Minibinder mutations against a Deltaproteobacteria anti-anti-sigma factor

The site on this anti-anti-sigma factor, from a Deltaproteobacteria bacterium, posed a mixed chemical problem. Nonpolar side chains from a short helix and nearby loops lay beside several aspartates and exposed backbone groups. A binder had to cover the greasy surface without stranding the polar atoms around it.

Target sequence: MKGIAFERGGVMPVETAVYGIEMYHLQGVLVVPIPAGIHDQPAIELQRVILERIKRTGVKGVVIDVAGVSIIESSVARTISRTAKMAALLGARTILTGLRPGVVAALIDRDIDFSGLLTAATLDAGIRDLKSEDGAQSISPENR

Starting 66-residue minibinder: MSLEERERELLAKLNIFINLAQILREQAYNAKSEEERREIEKIRRRVLRRVGETIEELKEIAEEMQ

The two are predicted to dock like this:
């Protein structure tokens, strides 16, 4: 039995990113799962890769999923914030998902620029929110 | 930073804090233990205090813009 020639067109949208972080595309959104224990150097390199991917693919939405993170360093939180701001300049909205209480505590205690950053409870909710924006930066009553 | 930029930053912060309070409410409801629930609710109260503080900063900026 010949497989469907794995290079024929059945593309899995999985890419290996810096330090084993695998970014992937889901329903037109770039999904970036964040590993536990991420440090500032990997976070800065991850930022570079995310921005290059946005420029290359033209995605309008990015999900940064922190469901695997219980504690986040302030430098990493700032890098995520800057990434969202820079992504917005490139036309992509960024949403944080999977926020655990310890991460929430860290976010509220920091002087972080929240421009270009959104939040949703789950990955699925985040993807739905990004898809409902349809490439326009309009103010949407999404929380009715 | 201009007053307009600061106002925009504070409004974004306020929106996120409100969403975080909602997320934490649901997490507390689904907590695995009473101790976990109380810890989550404690963080949620801190988020709500930050909402109030952010609103006060916005009021101060509105007065400075007059």
């Amino acid at each position: 039995m010949k497989g469907i020639a794995f290079e024929r067109g059945g593309v899995m949208p999985v890419e290996t990113a810096v330090y084993g972080i695998e970014m992937y595309h889901l329903q037109g959104v770039l999904v970036v799962p964040i590993p536990a224990g991420i440090h500032d150097q990997p976070a800065i390199e991850l930022q570079r890769v995310i921005l290059e991917r946005i420029k290359r693919t033209g995605v309008k939405g990015v999900v940064i999923d922190v469901a695997g993170v219980s504690i986040i360093e302030s430098s990493v939180a700032r890098t995520i914030s800057r990434t969202a701001k820079m992504a917005a300049l490139l036309g992509a909205r960024t949403i944080l998902t999977g926020l655990r209480p310890g991460v929430v505590a860290a976010l509220i205690d920091r002087d972080i620029d929240f421009s270009g950053l959104l939040t949703a409870a789950t990955l699925d909710a985040g993807i739905r929110d990004l898809k409902s924006e349809d490439g326009a930066q309009s103010i949407s009553p999404e929380n009715r | 930073m201009s007053l307009e930029e600061r106002e925009r930053e504070l409004l974004a912060k306020l929106n996120i804090f409100i969403n975080l309070a909602q997320i934490l409410r649901e997490q507390a409801y689904n907590a695995k233990s009473e101790e976990e629930r109380r810890e989550i609710e404690k963080i949620r109260r801190r988020v709500l205090r930050r909402v109030g503080e952010t609103i006060e900063e916005l009021k101060e900026i509105a007065e400075e813009m007059q």

All structures here were modeled, and every statement about binding is a prediction from those models, not a measurement.

The binder met the target with two helices. Helix 1 ran from the target's Asp113 and Phe114 past Val104 to Leu99, while helix 2 lay against Pro101, Ala105, Ile108 and Asp109. Each variant was made from the working design, meaning the best so far, and compared with it. All mutations were in the binder.

1. R50K left predicted binding essentially unchanged. Arg50, on helix 2, had rested against the target's Ile108 and donated a hydrogen bond to its backbone. Lysine kept the side-chain contact and the positive charge but lost the bond, which therefore seemed to contribute little. The starting sequence remained the working design.

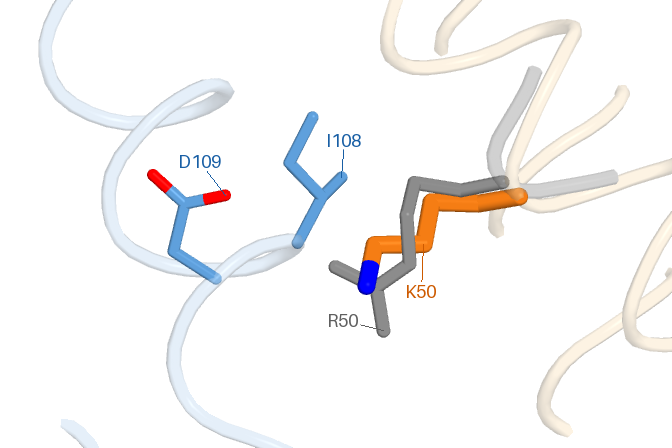
R50K beside target Ile108 and Asp109, with the old side chain in gray, the new one in orange and target residues in blue. Only one of the repeated predictions is pictured each time, with dashes for its possible hydrogen bonds; only those that persist from model to model count as bonds in the text.

2. I16V was predicted to improve binding. On helix 1, Ile16 had touched the target's Phe114 and Leu117, whereas valine, one carbon smaller, reached only Phe114. Nearby, binder Asn19 gained a hydrogen bond to target Thr119. The smaller side chain may have let the helix settle into a better position for that bond. I16V was carried into the working design.

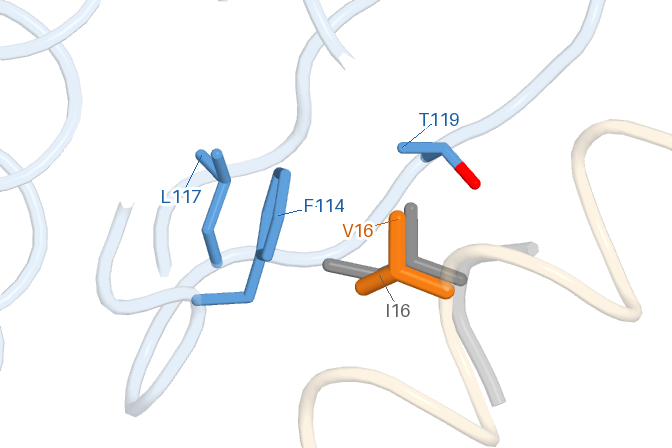
I16V with target Phe114, Leu117 and Thr119.

3. With E9N+F17L, predicted affinity fell. Asparagine removed the negative charge that binder Glu9 had held against target Asp113, and only grazed Ser115. Further along helix 1, Phe17 had contacted both Ile108 and Phe114 of the target, but leucine made just a faint contact with Ile108. Lost nonpolar packing was the likelier cause, although the two mutations were not separated. Neither was kept.

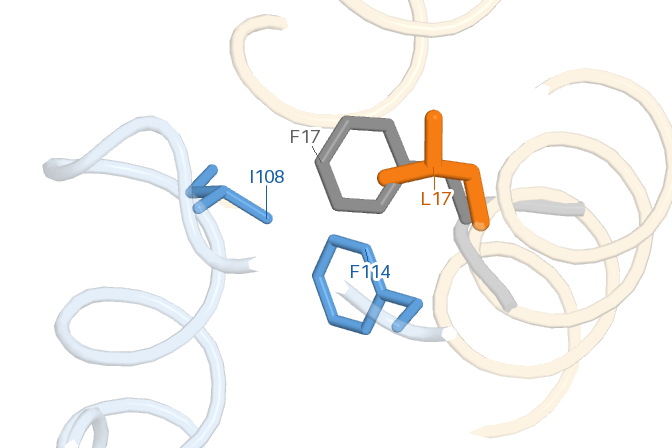
F17L with target Ile108 and Phe114.

4. N19L+L24M was computed to be strongly unfavorable. Binder Asn19 had hydrogen-bonded to both the backbone and the side chain of Thr119, on a target strand. Leucine has no polar side-chain atoms and scarcely reached that residue. Methionine at position 24, also on helix 1, retained the contacts of Leu24 with target Pro101 and Val104. Suspicion thus fell mainly on the lost hydrogen bonds, and the pair was dropped.

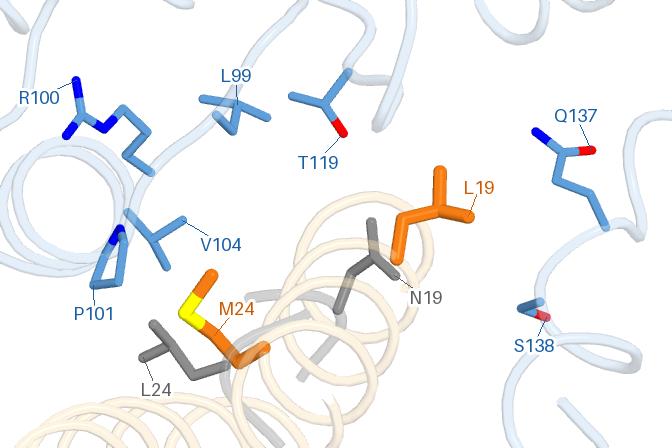
N19L+L24M with target Leu99, Arg100, Pro101, Val104, Thr119, Gln137 and Ser138.

5. I43V made little difference to predicted binding. Ile43, on helix 2, had covered the target's Pro101 and Ala105, and valine kept both while adding Val104. Either branched, nonpolar side chain appeared to suit this patch. The working design kept isoleucine.

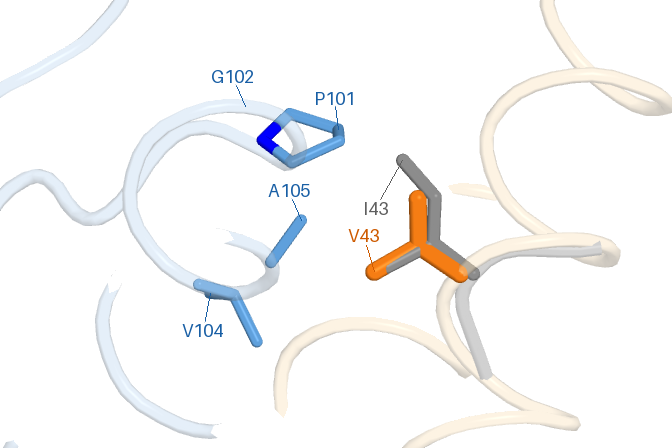
I43V with target Pro101, Gly102, Val104 and Ala105.

6. After I40V, predicted affinity stayed about level. Shortening this helix 2 side chain reduced its contact with target Pro101 to a light touch. Binder Leu24 and Ile43 also covered that proline, which may be why the loss was tolerated. The mutation was not adopted.

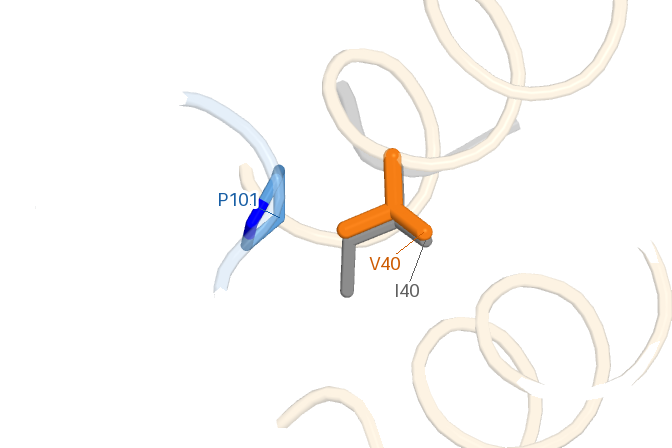
I40V next to target Pro101.

7. A12V+N19L was predicted to impair binding severely. Valine at position 12 of helix 1 touched target Phe114, as alanine had. Leu19 sat against Thr119 this time, but again without the two hydrogen bonds. Binder Ile23 also lost target Ala120 and Ala121, and binder Arg46 lost its salt bridge to Asp109. N19L had now appeared in two large declines with different partners, suggesting that nonpolar contact could not replace the amide's bonds. Both mutations were discarded.

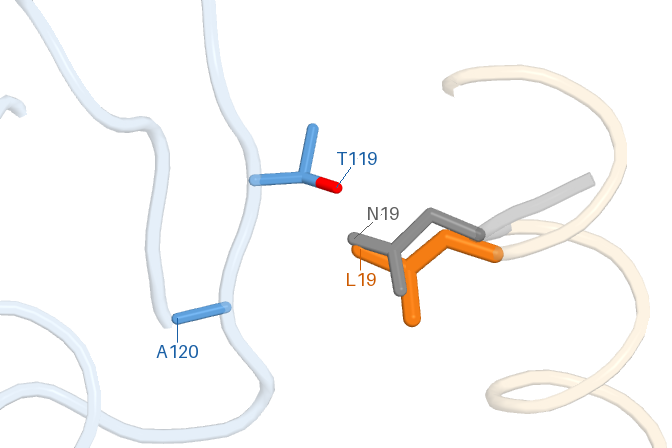
N19L with target Thr119 and Ala120.

8. F17Y was disfavored by the calculation. Tyrosine kept the ring's contacts with target Ile108 and Phe114, but binder Lys13 lost its own contact with Phe114. The added hydroxyl gained no hydrogen bond to the target and may have disturbed this nonpolar cluster. Phe17 stayed.

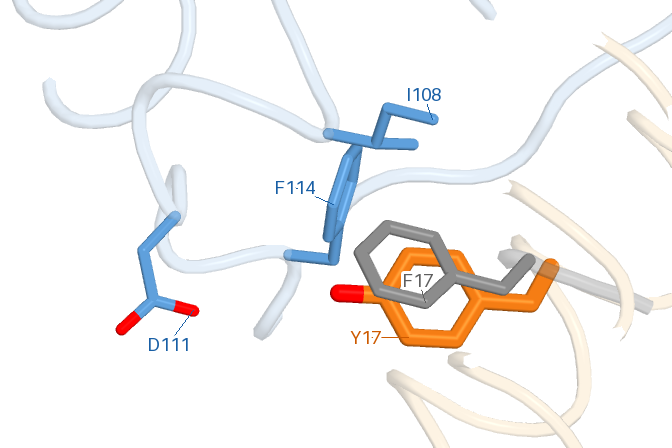
F17Y with target Ile108, Asp111 and Phe114.

9. For N19Q+Q27K, predicted binding was reduced. Glutamine preserved the amide at position 19 but, one carbon longer, lost both bonds to target Thr119 and only brushed it. Later in helix 1, Gln27 had hydrogen-bonded to the backbone of target Leu99, whereas lysine leaned on Pro101 instead. Either loss of polar pairing could have been responsible, and neither mutation was retained.

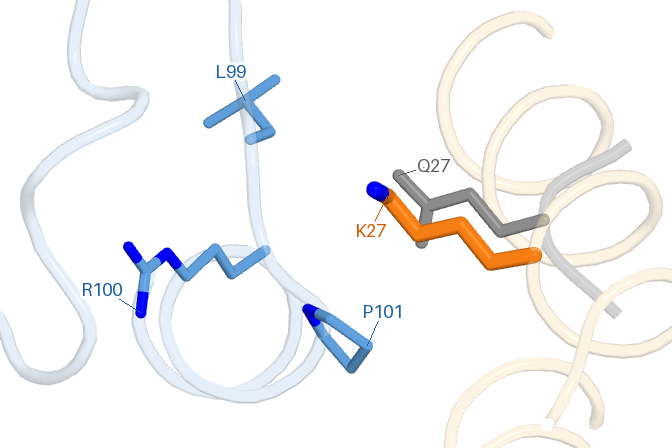
Q27K with target Leu99, Arg100 and Pro101.

10. L24Y+R50I was computed to be unfavorable. Tyr24 kept target Val104, gave up Pro101 and hydrogen-bonded to the Leu99 backbone, while binder Gln27 lost its bond there. Ile50 touched target Ile108 without arginine's backbone bond. Binder Leu20 and Glu39 gained contacts with Leu99 and Pro101 respectively, but Ile40 lost Pro101 and Val47 lost Ile108. Since lysine had done without the bond at position 50, the rearranged packing seemed the better explanation, though it could not be assigned to one mutation. The working design was unchanged.

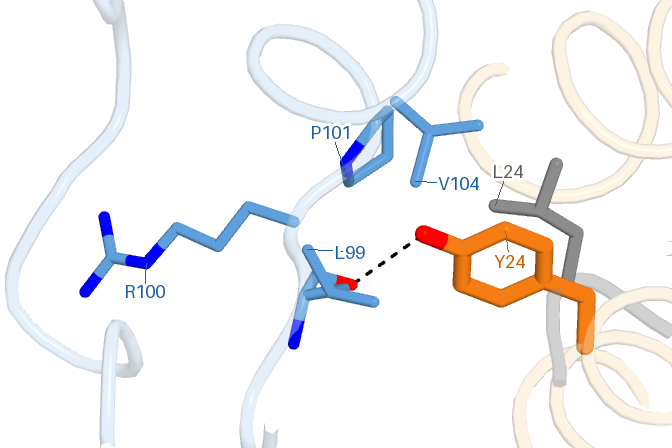
L24Y with target Leu99, Arg100, Pro101 and Val104.

11. With E9R+K13R, predicted affinity rose. Both positions, early in helix 1, faced the target's acidic loop. Arg9 replaced the like-charge pairing of Glu9 and Asp113 with a salt bridge. Arg13 kept lysine's contact with Phe114 and added a salt bridge to Asp111. Better charge matching plausibly explained the gain, though the share of each mutation was unknown. Both joined I16V in the working design.

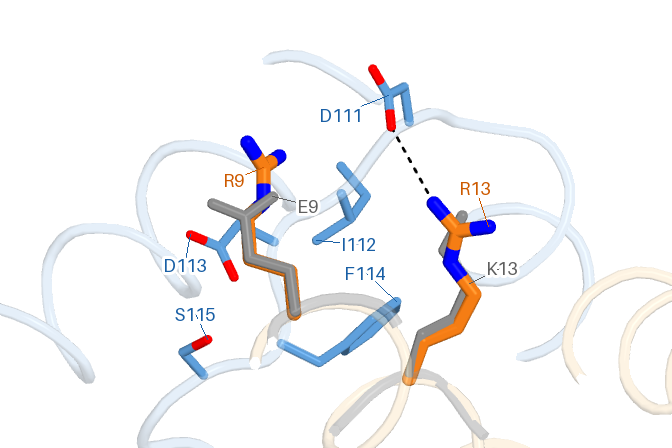
E9R+K13R with target Asp111, Ile112, Asp113, Phe114 and Ser115.

12. R9Y was roughly neutral in the calculation. Tyrosine still lay against target Asp113 but exchanged the salt bridge for a hydrogen bond to Asp111. A positive charge at binder position 9 therefore looked dispensable, at least with another polar contact in its place. Arg9 was retained.

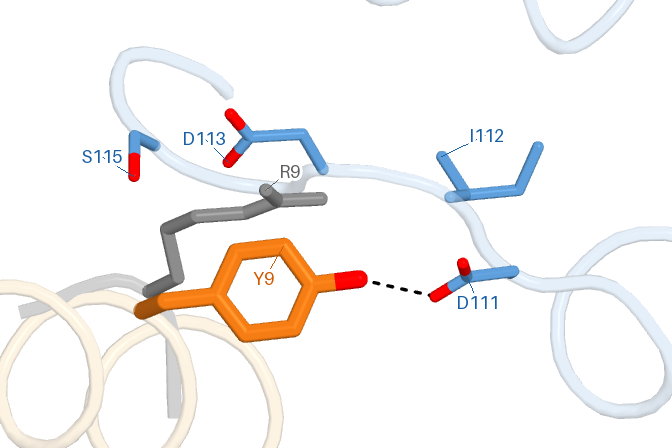
R9Y with target Asp111, Ile112, Asp113 and Ser115.

13. Q27Y+I43D sharply reduced predicted binding. Tyr27 preserved the hydrogen bond to the target's Leu99 backbone and spread over Leu99, Arg100 and Pro101. Asp43 made only glancing contacts with Pro101, Ala105 and Ile108, where isoleucine had fitted against the first two. Binder Arg46 gained contact with Ile108, and Leu20 lost Thr119. A carboxylate on this nonpolar patch was probably costly, since it would shed water without finding a partner. The pair was rejected.

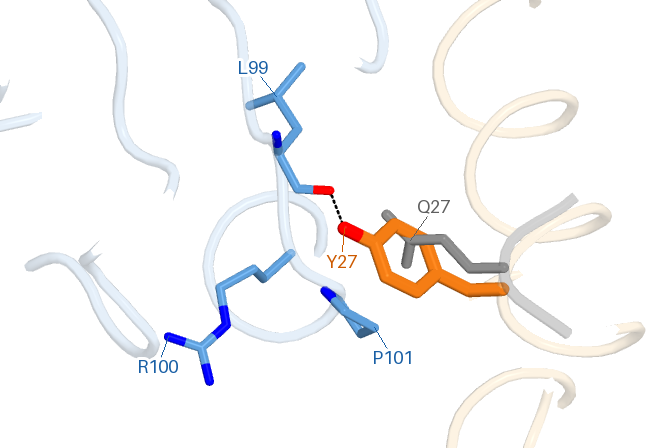
Q27Y with target Leu99, Arg100 and Pro101.

14. R9I produced no clear change in predicted affinity. Isoleucine lost the salt bridge and only skimmed target Asp113 and Ser115, while binder Ile40 lost contact with Pro101. Even a nonpolar residue was thus tolerated at position 9. The gain in variant 11 may have come from removing glutamate or adding Arg13, more than from the Arg9 salt bridge. The working design kept Arg9.

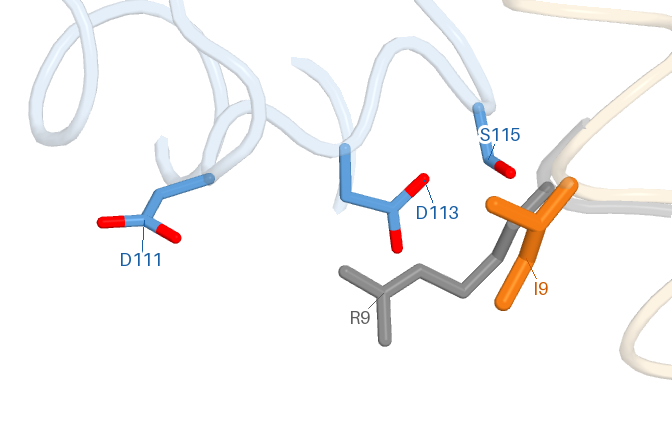
R9I with target Asp111, Asp113 and Ser115.

15. F17M was predicted to impair binding. Methionine still reached target Ile108 and Phe114, and binder Leu20, Ile43 and Arg46 gained contacts with Leu107, Val104 and Ile108 respectively. However, the salt bridges from binder Arg13 to Asp111 and from Arg46 to Asp109 both disappeared. Taken with the leucine and tyrosine variants, this suggested that phenylalanine's particular shape helped keep neighboring contacts aligned. Phe17 remained.

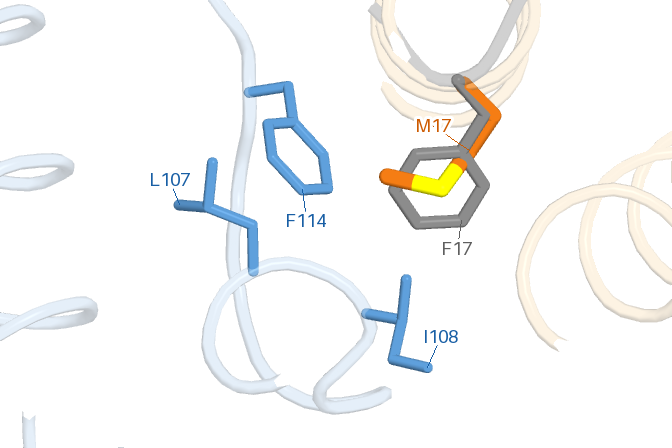
F17M with target Leu107, Ile108 and Phe114.

16. Q27Y alone was disfavored by the calculation. Tyrosine again kept the bond to the target's Leu99 backbone and added packing against Leu99, Arg100 and Pro101, so the contacts did not explain the decline. The drop was smaller than in variant 13, implying that I43D had done additional harm there. Gln27 was kept.

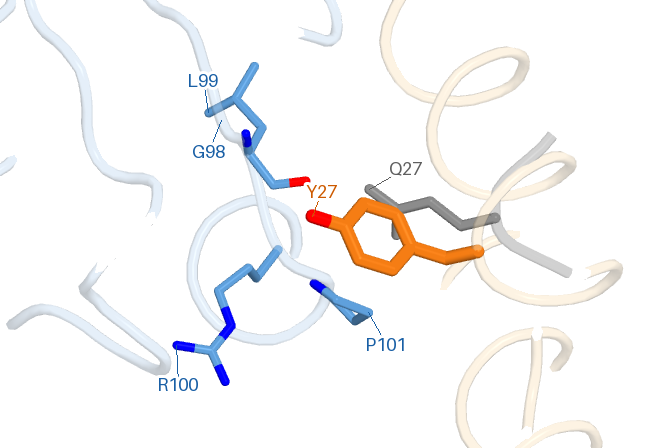
Q27Y with target Gly98, Leu99, Arg100 and Pro101.

17. For R9Q+Q27F, predicted affinity fell. Gln9 stayed against target Asp113, with a hydrogen bond replacing the salt bridge. Phe27 covered Leu99, Arg100 and Pro101 but could not make glutamine's backbone bond. Binder Arg46 gained Ile108, while Leu20 lost Thr119 and Ile23 lost Ala120. Given the tolerance of position 9 and the result for Tyr27, the aromatic ring was the likelier cause. Neither mutation was carried forward.

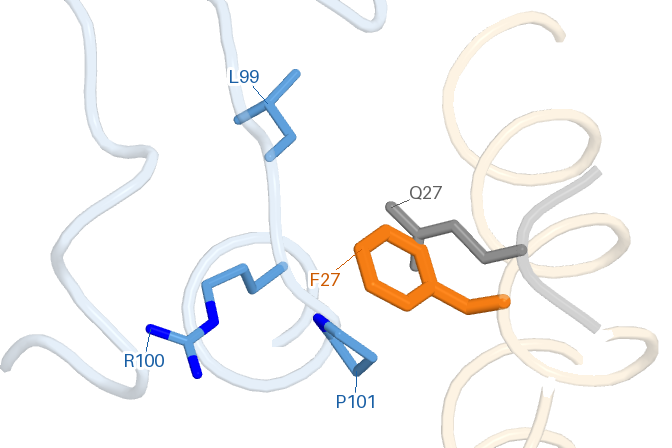
Q27F with target Leu99, Arg100 and Pro101.

The best design overall was variant 11, which differed from the start by E9R+K13R+I16V. Its predicted binding was greatly improved over the starting design, and its interface was modeled with confidence.

Final sequence: MSLEERERRLLARLNVFINLAQILREQAYNAKSEEERREIEKIRRRVLRRVGETIEELKEIAEEMQ

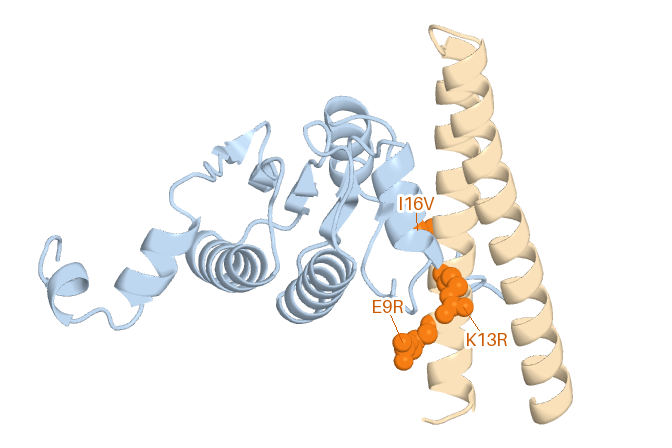
The final complex, with the target in pale blue, the binder in pale orange and the side chains of E9R+K13R+I16V as orange spheres.

Against this target, the predictions favored a nonpolar center edged by well-placed polar groups. In the center, the binder did best with phenylalanine at position 17 against target Ile108 and Phe114, valine at 16 beside Phe114, and isoleucine or valine at 43 over Pro101 and Ala105. Binder Leu20, Ile23, Leu24 and Val47 completed that surface, though none was varied alone. At the edges, the calculations preferred binder Asn19 paired with target Thr119 and Gln27 with the Leu99 backbone, although Asn19 was only ever changed alongside another residue.

Facing target Asp111 and Asp113, the favored arrangement was arginine at binder position 13 and no acid at 9, where arginine, tyrosine and isoleucine fared alike. Positions 40 and 50 accepted conservative changes. The predictions argued against replacing Phe17 or Asn19, putting an aromatic ring at 27, or placing an acid at 43.